The target is a TIR domain-containing protein from Acuticoccus, and the sequence shown may be one domain of a longer chain. TIR domains are best known as signalling modules in innate immunity.

Target sequence: MAVHGVFISSKSKDGGAIDRALRERFSEVYRVGVEFWLVDTARDADQLAAVMRPALSSSDKMFVAALTRDTFSMLSSAARLWLTAPGRGWNERRDGRGLEAGAETPLAFAVAA

The binder is an antibody Fv, with a heavy chain (HC) and a light chain (LC). Residues are numbered sequentially along each chain as shown.

Starting binder sequence: VH: EVKLVESGGDLVKPGGSLKLSCAASGFTFSDYFMSWVRQTPDKRLEWVATINPGGYRTYYPDSVKGRFTISRDNAKNTLYLQMSSLKSEDTAMYYCARGDERLPFLLAYWGQGTTVTVSS VL: DIELTQSPSSLTVTAGEKVTMSCKSSQSLDRPYDKLTYLTWYQQKPGQPPKLLIYWVSKRYSGVPDRFTGSGSGRDFTLTISSVQAEDLAVYYCQNSDFSYQTFGAGTKLELK

The predicted pose of the binder on its target:
């Protein structure tokens, strides 16, 4: 499991259509901006991109990267709540067991800022 | 127009090594996921390996992991499968397959195969 | 590891009949946070490599006649041919086409009387 940054730029499709396509394929999606999403998935970047490709045209641009927790953000409270939700894939243990039930990230991250 | 031609199948003894090749033409080879799939004498299909367009990400089932290596040379439009520590259960027709343009995890085009026989 | 069990192993039918064949998975093919099920069907005619028929359980690949219908969810999947044609004589394979764990069923052989 990992939180991915997903950049998609299209001349032929609006961001709402791309957002719907992402939400049709994945359940843990957060739209940060016009062309940028966060997606929590067990898929690697090639797999995520491959699953999205049918929703895009050949001229569309896409960049996908798995994120570590070594990030900085100045985002809305809603975005911070999503990023700190229990069971986020970047909270994954190093043994590669994936998302663990009952692992809860305290809201202290959002409050302590 | 898509053409995939496998070669390098042979008779080898258990524990031996073999390298298969797949010559690709009729498409931009470097844009596609490529796979090896084998069909055993009892007609079962077994996925063997997949490689991404850039050649830096590979996927294997546990049955061949550590024994087989998929690779590609995008300058020569050629896919490879290096096999080592061969076992009798590796006896099969080995197919080279290309991913679909829009659904790259789907095996849309297949070659005619090359036969590998592992016997003492 | 995921096993796919296809039944029956063979069928003999008359042209024009409706045919139904089963593919059962040892585990659910549904994945956390992923809304797609990567169950694929292939057709292999004698002396030919396999040909793609159905993907994502129920979507027909380009050029596949609409008499072919895929259905199912979870662990239980079905391929239906509404009116069998002479050219449908083949072995039909289901596949878990997940990038990480790709497995095939043993096949169902379709024969015509």
């Amino acid at each position: 499991m990992a939180v991915h940054g997903v950049f998609i730029s299209s001349k032929s499709k609006d961001g709402g259509a791309i957002d719907r396509a992402l939400r049709e394929r994945f359940s843990e999606v957060y739209r940060v901006g016009v062309e940028f999403w966060l997606v929590d998935t067990a898929r690697d970047a090639d797999q995520l991109a491959a699953v999205m490709r049918p929703a895009l045209s050949s001229s569309d641009k896409m960049f996908v990267a798995a994120l570590t927790r070594d990030t900085f953000s100045m985002l809305s409270s809603a975005a911070r709540l999503w990023l700190t939700a229990p069971g986020r894939g970047w909270n994954e243990r190093r043994d590669g067991r994936g998302l663990e039930a009952g692992a809860e990230t305290p809201l202290a991250f959002a409050v302590a800022a | 127009e898509v053409k995939l031609v496998e070669s390098g199948g042979d008779l080898v003894k258990p524990g031996g090594s073999l390298k298969l090749s797949c010559a690709a033409s009729g498409f931009t080879f470097s844009d596609y996921f490529m796979s090896w799939v084998r069909q055993t004498p009892d007609k079962r299909l077994e996925w063997v390996a997949t490689i991404n367009p850039g050649g830096y990400r590979t996927y294997y089932p546990d049955s061949v992991k550590g024994r087989f290596t998929i690779s590609r040379d995008n300058a020569k439009n050629t896919l490879y499968l290096q096999m080592s520590s061969l076992k009798s259960e590796d006896t099969a027709m080995y197919y080279c397959a290309r991913g679909d343009e829009r659904l790259p995890f789907l095996l849309a085009y297949w070659g005619q195969g090359t036969t590998v026989t592992v016997s003492s | 590891d995921i096993e796919l069990t296809q039944s029956p192993s063979s069928l003999t039918v008359t042209a024009g009949e409706k045919v139904t064949m089963s593919c059962k998975s040892s585990q659910s093919l549904d994945r956390p946070y992923d809304k797609l099920t990567y169950l694929t069907w292939y057709q292999q005619k004698p002396g030919q490599p396999p040909k793609l028929l159905i993907y994502w359980v129920s979507k027909r690949y380009s050029g596949v006649p609409d008499r072919f219908t895929g259905s199912g969810s979870g662990r239980d999947f079905t391929l239906t041919i509404s009116s069998v044609q002479a050219e449908d004589l083949a072995v039909y394979y289901c596949q878990n086409s997940d990038f990480s764990y790709q497995t095939f069923g043993a096949g169902t052989k379709l024969e015509l009387k």

No laboratory test stands behind what follows: the structures and the effects on binding are all computed.

The site combines helical surface with neighboring loops and the edge of a strand. It is strongly charged. Target Arg23, Arg25, Arg43 and Arg53 are basic, while target Glu24, Asp44 and Asp46 are acidic. Between them lie small or apolar residues, including target Ala50, Val51 and Pro54. In the starting model, the heavy chain covers the Asp44/Asp46 side and reaches Pro54, while the light chain surrounds Arg43 and runs along Arg23 to Ser27.

### Trial 1: HC R57W with LC D34H/F99Y

In the parent sequence, HC Arg57 in CDR-H2 packs on target Asp44 and Asp46 and forms salt bridges with both. LC Asp34 in CDR-L1 forms a salt bridge with target Arg43, and LC Phe99 in CDR-L3 packs on target Gln47 and Ala50.

Should HC R57W and LC D34H/F99Y be adopted, the target is predicted to be held far more weakly, and the parent sequence stands. The model finds no reliable placement for the variant, so its new contacts cannot be read. A likely factor is lost charge pairing, since Trp cannot replace the positive charge of Arg, nor His the negative charge of Asp. The shares of the three substitutions remain unresolved.

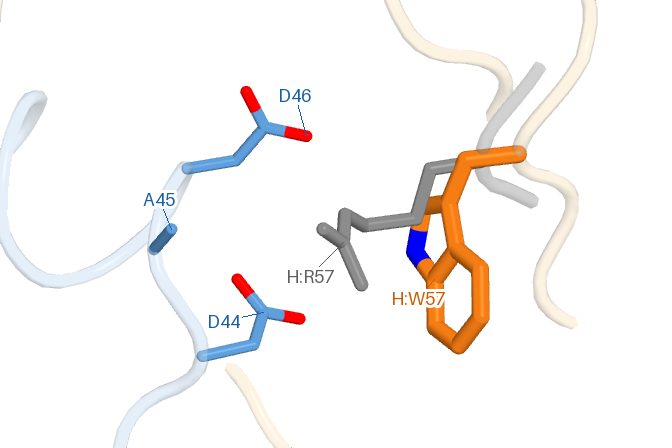
HC R57W near target Asp44, Ala45 and Asp46, with the old side chain gray, the new one orange, the target residues blue, and the variant laid onto the earlier pose. In every panel, a dashed line is a polar contact in that particular model; only those that persist from model to model count as bonds in the text.

### Trial 2: HC D31A/F105L with LC D98E

HC Asp31 in CDR-H1 has no steady target contact, and HC Phe105 in CDR-H3 only grazes target Ala50. LC Asp98 in CDR-L3 forms a salt bridge with target Arg43.

Modeling suggests that, upon HC D31A/F105L and LC D98E, the binder loses much of its affinity for the target. The parent sequence is kept. Again the complex has no dependable modelled arrangement. LC D98E preserves the negative charge, so loss of charge at that position cannot be the explanation; the longer side chain may fit less well, but the other substitutions could equally be responsible.

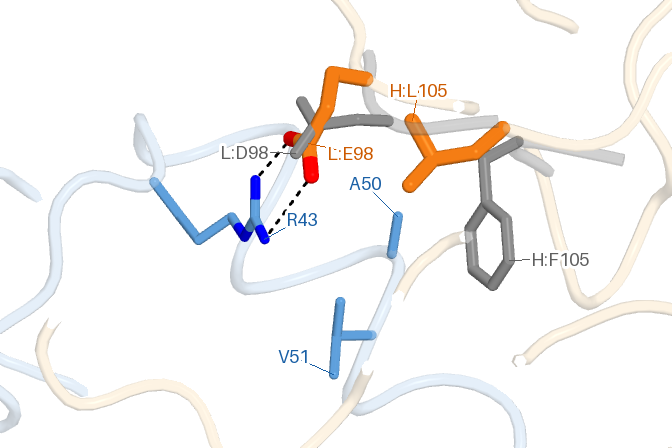
LC D98E and HC F105L, shown with target Arg43, Ala50 and Val51.

### Trial 3: HC Y59H/P104Y with LC D34Y

HC Tyr59 in CDR-H2 hydrogen-bonds to target Asp44 and packs against it. HC Pro104 in CDR-H3 packs on target Ala50, and LC Asp34 pairs with target Arg43 through a salt bridge.

After HC Y59H/P104Y and LC D34Y, the binder is predicted to hold on to the target far more loosely than the parent sequence does, and the parent is retained. No trustworthy interface emerges from which to read replacement contacts. Losing the acid opposite Arg43 is a plausible contributor, though this trial cannot separate it from the heavy-chain changes.

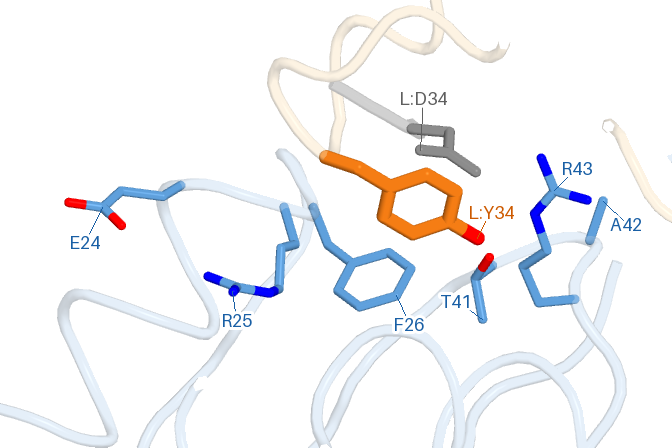
LC D34Y near target Glu24, Arg25, Phe26, Thr41, Ala42 and Arg43, with the variant laid onto the earlier pose.

### Trial 4: HC Y59S

This trial changes HC Tyr59 alone, the residue that hydrogen-bonds to and packs on target Asp44.

Should HC Y59S be made, recognition of the target is predicted to deteriorate severely, and the parent sequence remains in place. The modelled complex is too uncertain to assign contacts to the new Ser. Ser keeps a hydroxyl but loses the aromatic ring, so the likely deficit is the reach and packing surface of Tyr.

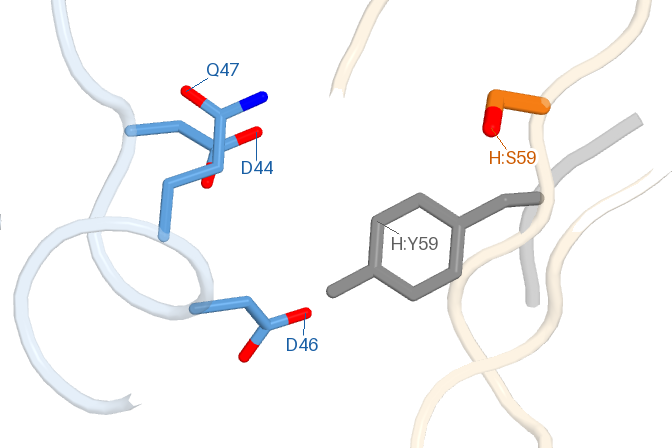
HC Y59S, with target Asp44, Asp46 and Gln47 drawn.

### Trial 5: LC R31S/Y33E

Both positions lie in CDR-L1. LC Arg31 packs on target Arg43 despite their like charges. LC Tyr33 packs on target Met1, Glu28 and Asp40, and its backbone hydrogen-bonds with the backbone of target Ser27.

Consequence of LC R31S/Y33E: predicted binding is about the same, so the substitutions are not carried forward. LC Ser31 now has only slight contact with target Arg43. LC Glu33 packs on target Ala42 and Arg43, and its backbone hydrogen-bonds to target Thr41. Nearby, LC Tyr38 gains a hydrogen bond to Arg43 but gives up its packing on Val51. Less charge repulsion around Arg43 may offset the contacts given up by Tyr33.

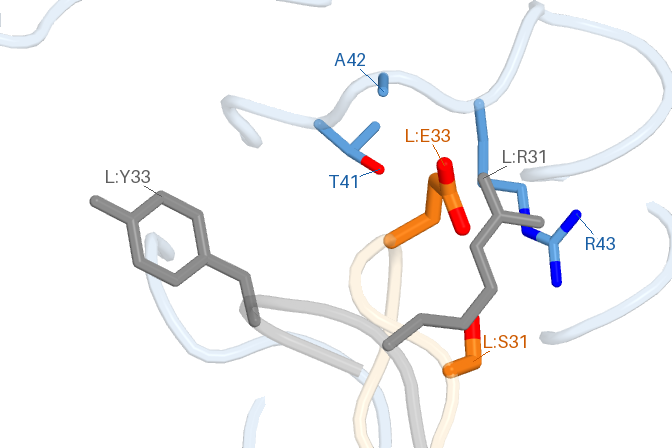
LC R31S/Y33E beside target Thr41, Ala42 and Arg43, with the old binder laid onto the new pose.

### Trial 6: LC R31S

Here LC Arg31, which packs against the like-charged target Arg43, is replaced on its own.

Introducing LC R31S into the binder is predicted to leave its affinity for the target about unchanged, and the parent sequence continues without it. LC Ser31 makes only marginal contact with Arg43, and the modelled pose shifts. LC Tyr33 gives up its contacts with target Ser27, Glu28 and Asp40 but packs on Ala42, while LC Leu36 packs on Val51. Relief from like-charge repulsion may compensate for the smaller contact surface.

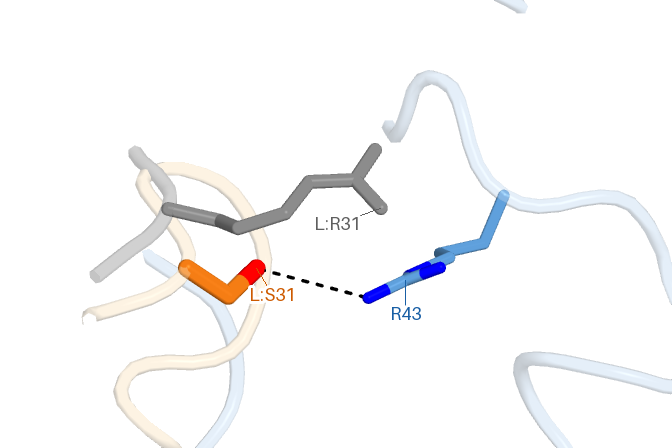
LC R31S near target Arg43, with the old binder laid onto the new pose.

### Trial 7: LC K35A

LC Lys35 in CDR-L1 packs along target Glu24, Arg25, Phe26 and Ser27. Its side chain hydrogen-bonds to the backbone of target Arg23, and its own backbone pairs with that of Arg25.

Should LC K35A be adopted, the target is predicted to be held more weakly, and the parent sequence is unchanged. LC Ala35 retains only a slight contact with Glu24. Elsewhere, HC Glu101 loses its backbone hydrogen bond to Arg53, while HC Asn52 packs on Asp46 and HC Pro104 on Arg53. The short, uncharged Ala probably cannot replace the reach and polar contact of Lys.

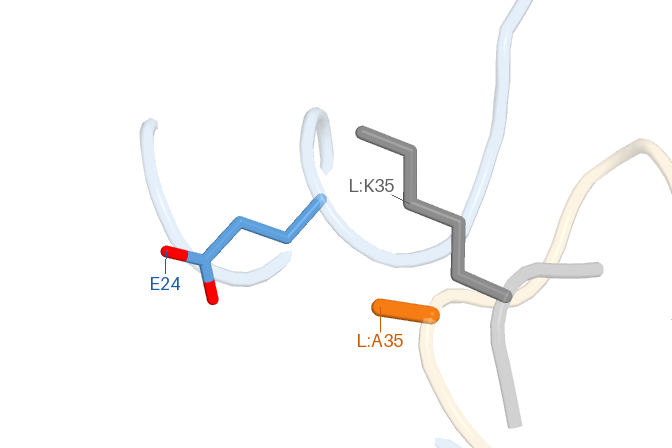
LC K35A near target Glu24, with the old binder laid onto the new pose.

### Trial 8: LC D34Y

LC Asp34, the salt-bridge partner of target Arg43, is now changed alone.

Modeling suggests that, upon LC D34Y, the binder loses much of its affinity for the target, and the parent sequence stays. The new Tyr has no confidently modelled surroundings. Replacing a small acid with a large neutral ring likely costs the charge pairing with Arg43. The isolated result also shows that this substitution is enough for a large predicted loss without the heavy-chain changes of trial 3.

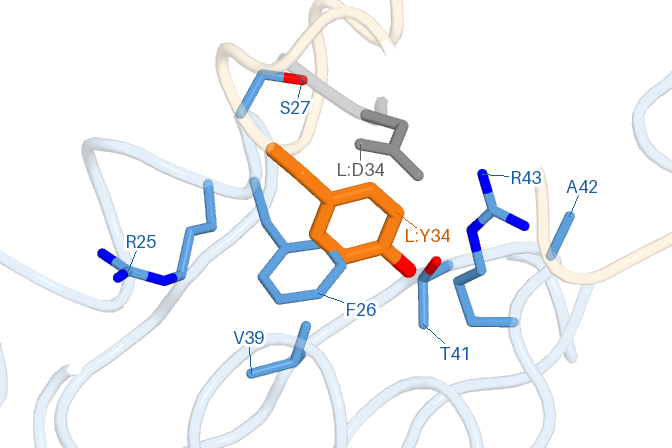
LC D34Y near target Arg25, Phe26, Ser27, Val39, Thr41, Ala42 and Arg43, with the variant laid onto the earlier pose.

### Trial 9: LC Y33E/S100N

LC Tyr33 packs on target Met1, Glu28 and Asp40 and pairs with Ser27 through its backbone. LC Ser100 in CDR-L3 hydrogen-bonds to target Gln47.

After LC Y33E/S100N, the binder is predicted to hold on to the target about as tightly as the parent sequence does, and neither substitution is carried forward. LC Glu33 forms a salt bridge with target Arg43, and LC Asn100 keeps the hydrogen bond to Gln47. LC Lys35, however, loses its backbone pairing with Arg25 and its packing on Phe26. The new charge pairing may be balanced by these losses.

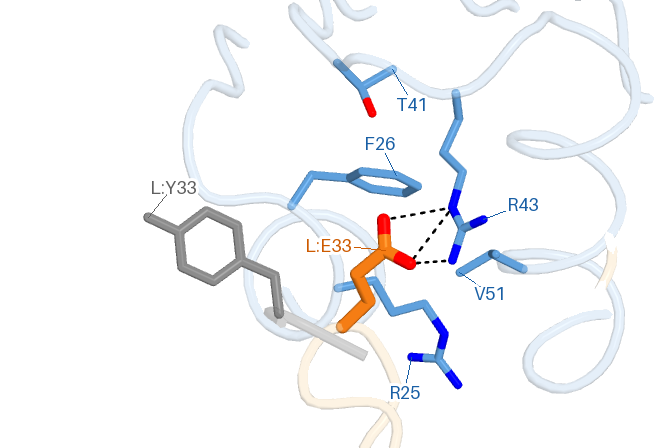
LC Y33E near target Arg25, Phe26, Thr41, Arg43 and Val51, with the old binder laid onto the new pose.

### Trial 10: HC R57Y/R102Y

HC Arg57 packs on and forms salt bridges with target Asp44 and Asp46. HC Arg102 in CDR-H3 packs on target Pro54, and its side chain hydrogen-bonds to the backbone of Pro54 and Leu56.

Should HC R57Y/R102Y be made, recognition of the target is predicted to deteriorate severely, so the parent sequence is kept. Neither Tyr can be given dependable contacts. Loss of the positive charge facing Asp44 and Asp46 is a likely factor, but the pair does not show how much each position contributes.

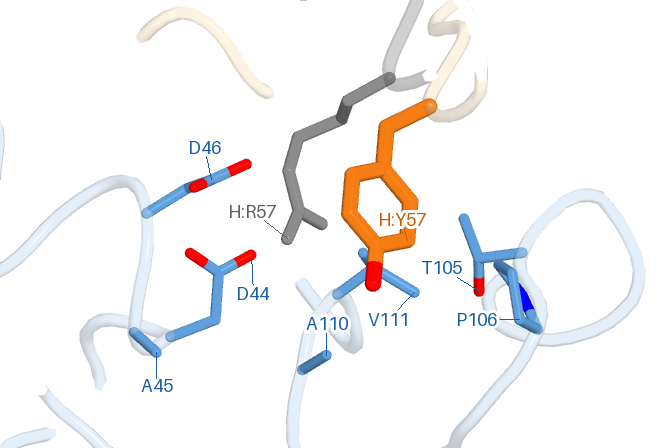
HC R57Y with target Asp44, Ala45, Asp46, Thr105, Pro106, Ala110 and Val111.

### Trial 11: LC R31S/Y33E/S100N

This trial combines LC Arg31, near the like-charged target Arg43; LC Tyr33, packed on target Met1, Glu28 and Asp40; and LC Ser100, hydrogen-bonded to target Gln47.

Consequence of LC R31S/Y33E/S100N: strengthened predicted binding. All three substitutions enter the new parent sequence. LC Glu33 packs on target Ala42 and Arg43 and makes a backbone hydrogen bond to Thr41, LC Ser31 lightly touches Arg43, and LC Asn100 retains the bond to Gln47. HC Arg102 loses its contacts with Pro54. A more favorable charge balance around Arg43 may help, but the contacts do not explain why the trio surpasses the pairs tried earlier.

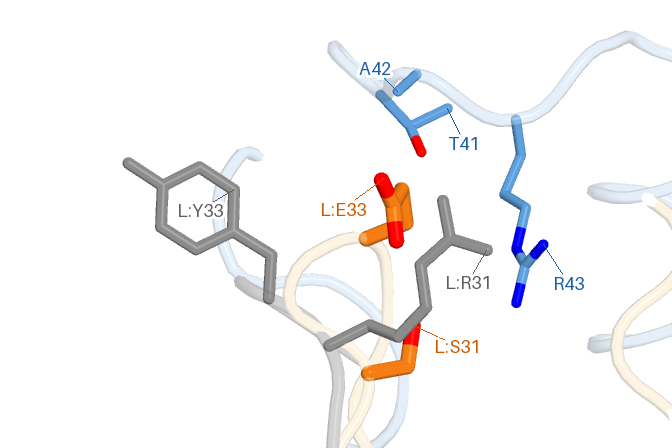
LC R31S/Y33E near target Thr41, Ala42 and Arg43, with the old binder laid onto the new pose.

### Trial 12: HC F33Y with LC S31W/D98L

In the updated parent, HC Phe33 in CDR-H1 packs on target Asp46, LC Ser31 lightly touches target Arg43, and LC Asp98 forms a salt bridge with Arg43.

Introducing HC F33Y and LC S31W/D98L into the binder is predicted to decrease its affinity for the target greatly, and none is kept. The variant lacks a reliable modelled interface. LC D98L removes a negative charge opposite Arg43, a plausible part of the loss, although the bulky Trp or the altered HC residue may also matter.

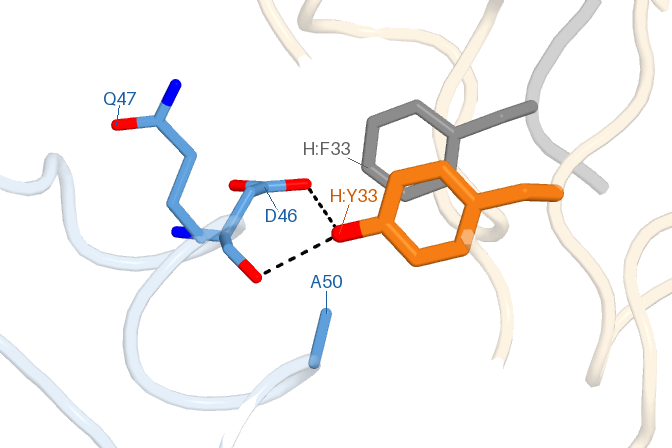
HC F33Y with target Asp46, Gln47 and Ala50.

### Trial 13: HC L107P

HC Leu107 lies in CDR-H3 and has no steady contact with the target.

Should HC L107P be adopted, the target is predicted to be held more tightly; the substitution joins the parent sequence. HC Pro107 also has no steady target contact. Elsewhere in the loop, HC Arg102 regains its packing on Pro54 and its hydrogen bond to that residue's backbone, while HC Phe105 packs on Asp46. Proline restricts backbone flexibility, so an indirect effect on loop shape is possible, but direct contacts at position 107 do not explain the gain.

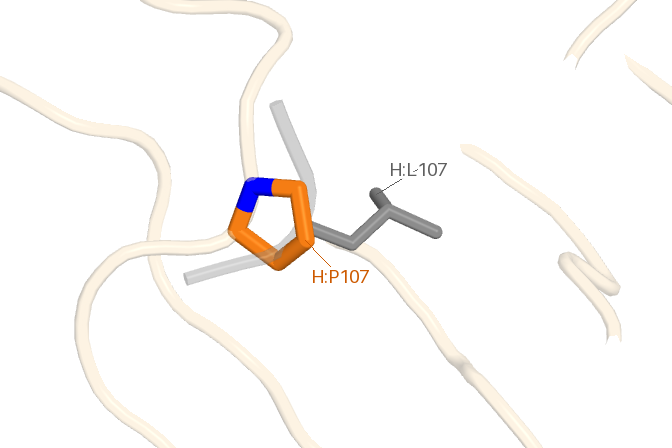
HC L107P, with no target residue close enough to be drawn.

### Trial 14: HC Y59W with LC S31T/Y38I

HC Tyr59 hydrogen-bonds to target Asp44 and packs on Asp44 and Gln47. LC Ser31 now hydrogen-bonds to target Arg43, on which LC Tyr38 also packs.

Modeling suggests that, upon HC Y59W and LC S31T/Y38I, the binder loses much of its affinity for the target. The parent sequence is unchanged. No replacement contacts can be assigned with confidence. Trp retains aromaticity at HC position 59 but is larger and lacks the phenol group of Tyr, which may contribute; the light-chain changes prevent a firm attribution.

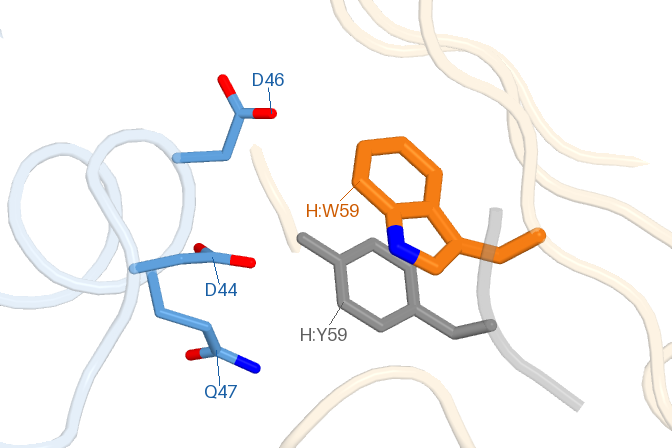
HC Y59W with target Asp44, Asp46 and Gln47.

### Trial 15: HC R102I/P104T

HC Arg102 packs on target Pro54 and hydrogen-bonds to the backbone of Pro54 and Leu56. HC Pro104 packs on target Ala50 and Arg53.

After HC R102I/P104T, the binder is predicted to hold on to the target more tightly than the parent sequence does, and both substitutions are carried forward. HC Ile102 packs on Arg53 and Pro54, whereas HC Thr104 only skims Ala50 and Arg53. Apolar contact between Ile and Pro54 may favor the change, but the pair does not reveal which substitution matters more.

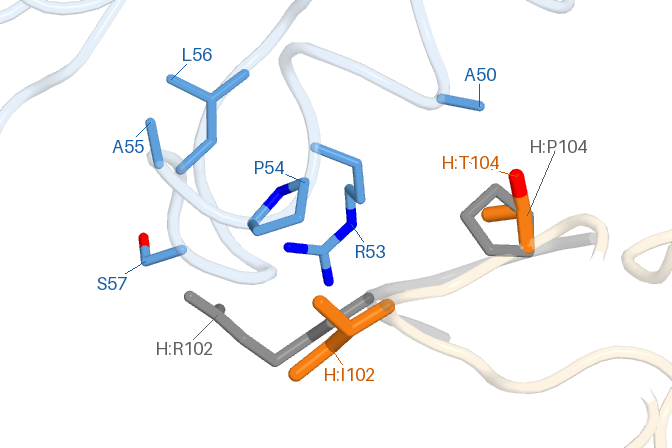
HC R102I/P104T with target Ala50, Arg53, Pro54, Ala55, Leu56 and Ser57.

### The final design and its lessons

The last parent sequence is the overall best, with predicted binding far stronger than that of the start. It combines LC R31S/Y33E/S100N with HC L107P/R102I/P104T.

Final binder sequence: VH: EVKLVESGGDLVKPGGSLKLSCAASGFTFSDYFMSWVRQTPDKRLEWVATINPGGYRTYYPDSVKGRFTISRDNAKNTLYLQMSSLKSEDTAMYYCARGDEILTFLPAYWGQGTTVTVSS VL: DIELTQSPSSLTVTAGEKVTMSCKSSQSLDSPEDKLTYLTWYQQKPGQPPKLLIYWVSKRYSGVPDRFTGSGSGRDFTLTISSVQAEDLAVYYCQNSDFNYQTFGAGTKLELK

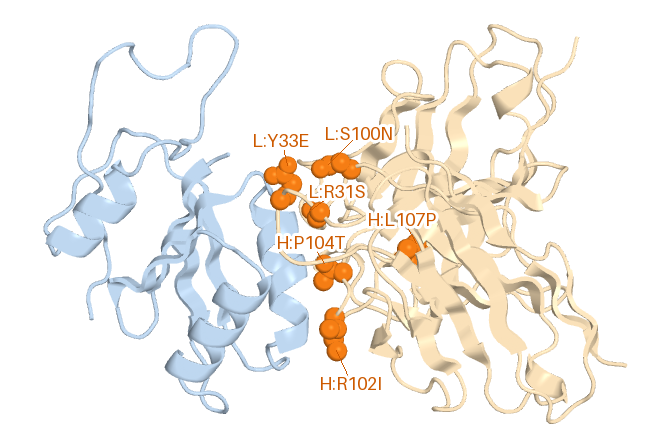
The whole final complex, with the target pale blue, the binder pale orange, and the side chains that differ from the start shown as orange spheres.

The predictions favor a binder that matches the target's charges. Facing target Asp44 and Asp46, they favor Arg at HC position 57 and Tyr at HC position 59. Ser alone at position 59 brings a large predicted loss; the evidence against His and Trp there, and against Trp and Tyr at position 57, comes from combinations.

Around target Arg43, acids suit the light chain. Asp34 is the clearest case, because replacing it with Tyr alone is severely unfavorable. Asp98 is also best kept, though its variants were never isolated. Glu33 works within the favorable trio, with small Ser31 and polar Asn100, which reaches target Gln47. LC Lys35 should stay long and basic to follow target Arg23 to Ser27.

Near target Arg53 and Pro54, Ile at HC position 102 is favored together with Thr104. HC Phe105 and LC Phe99 provide aromatic packing around target Ala50, and replacing either is best approached cautiously, since each was changed only alongside other residues. HC Pro107 shows that a loop position without target contact can still matter. Above all, the predictions advise against discarding the charges opposite Asp44, Asp46 and Arg43 for bulky neutral side chains.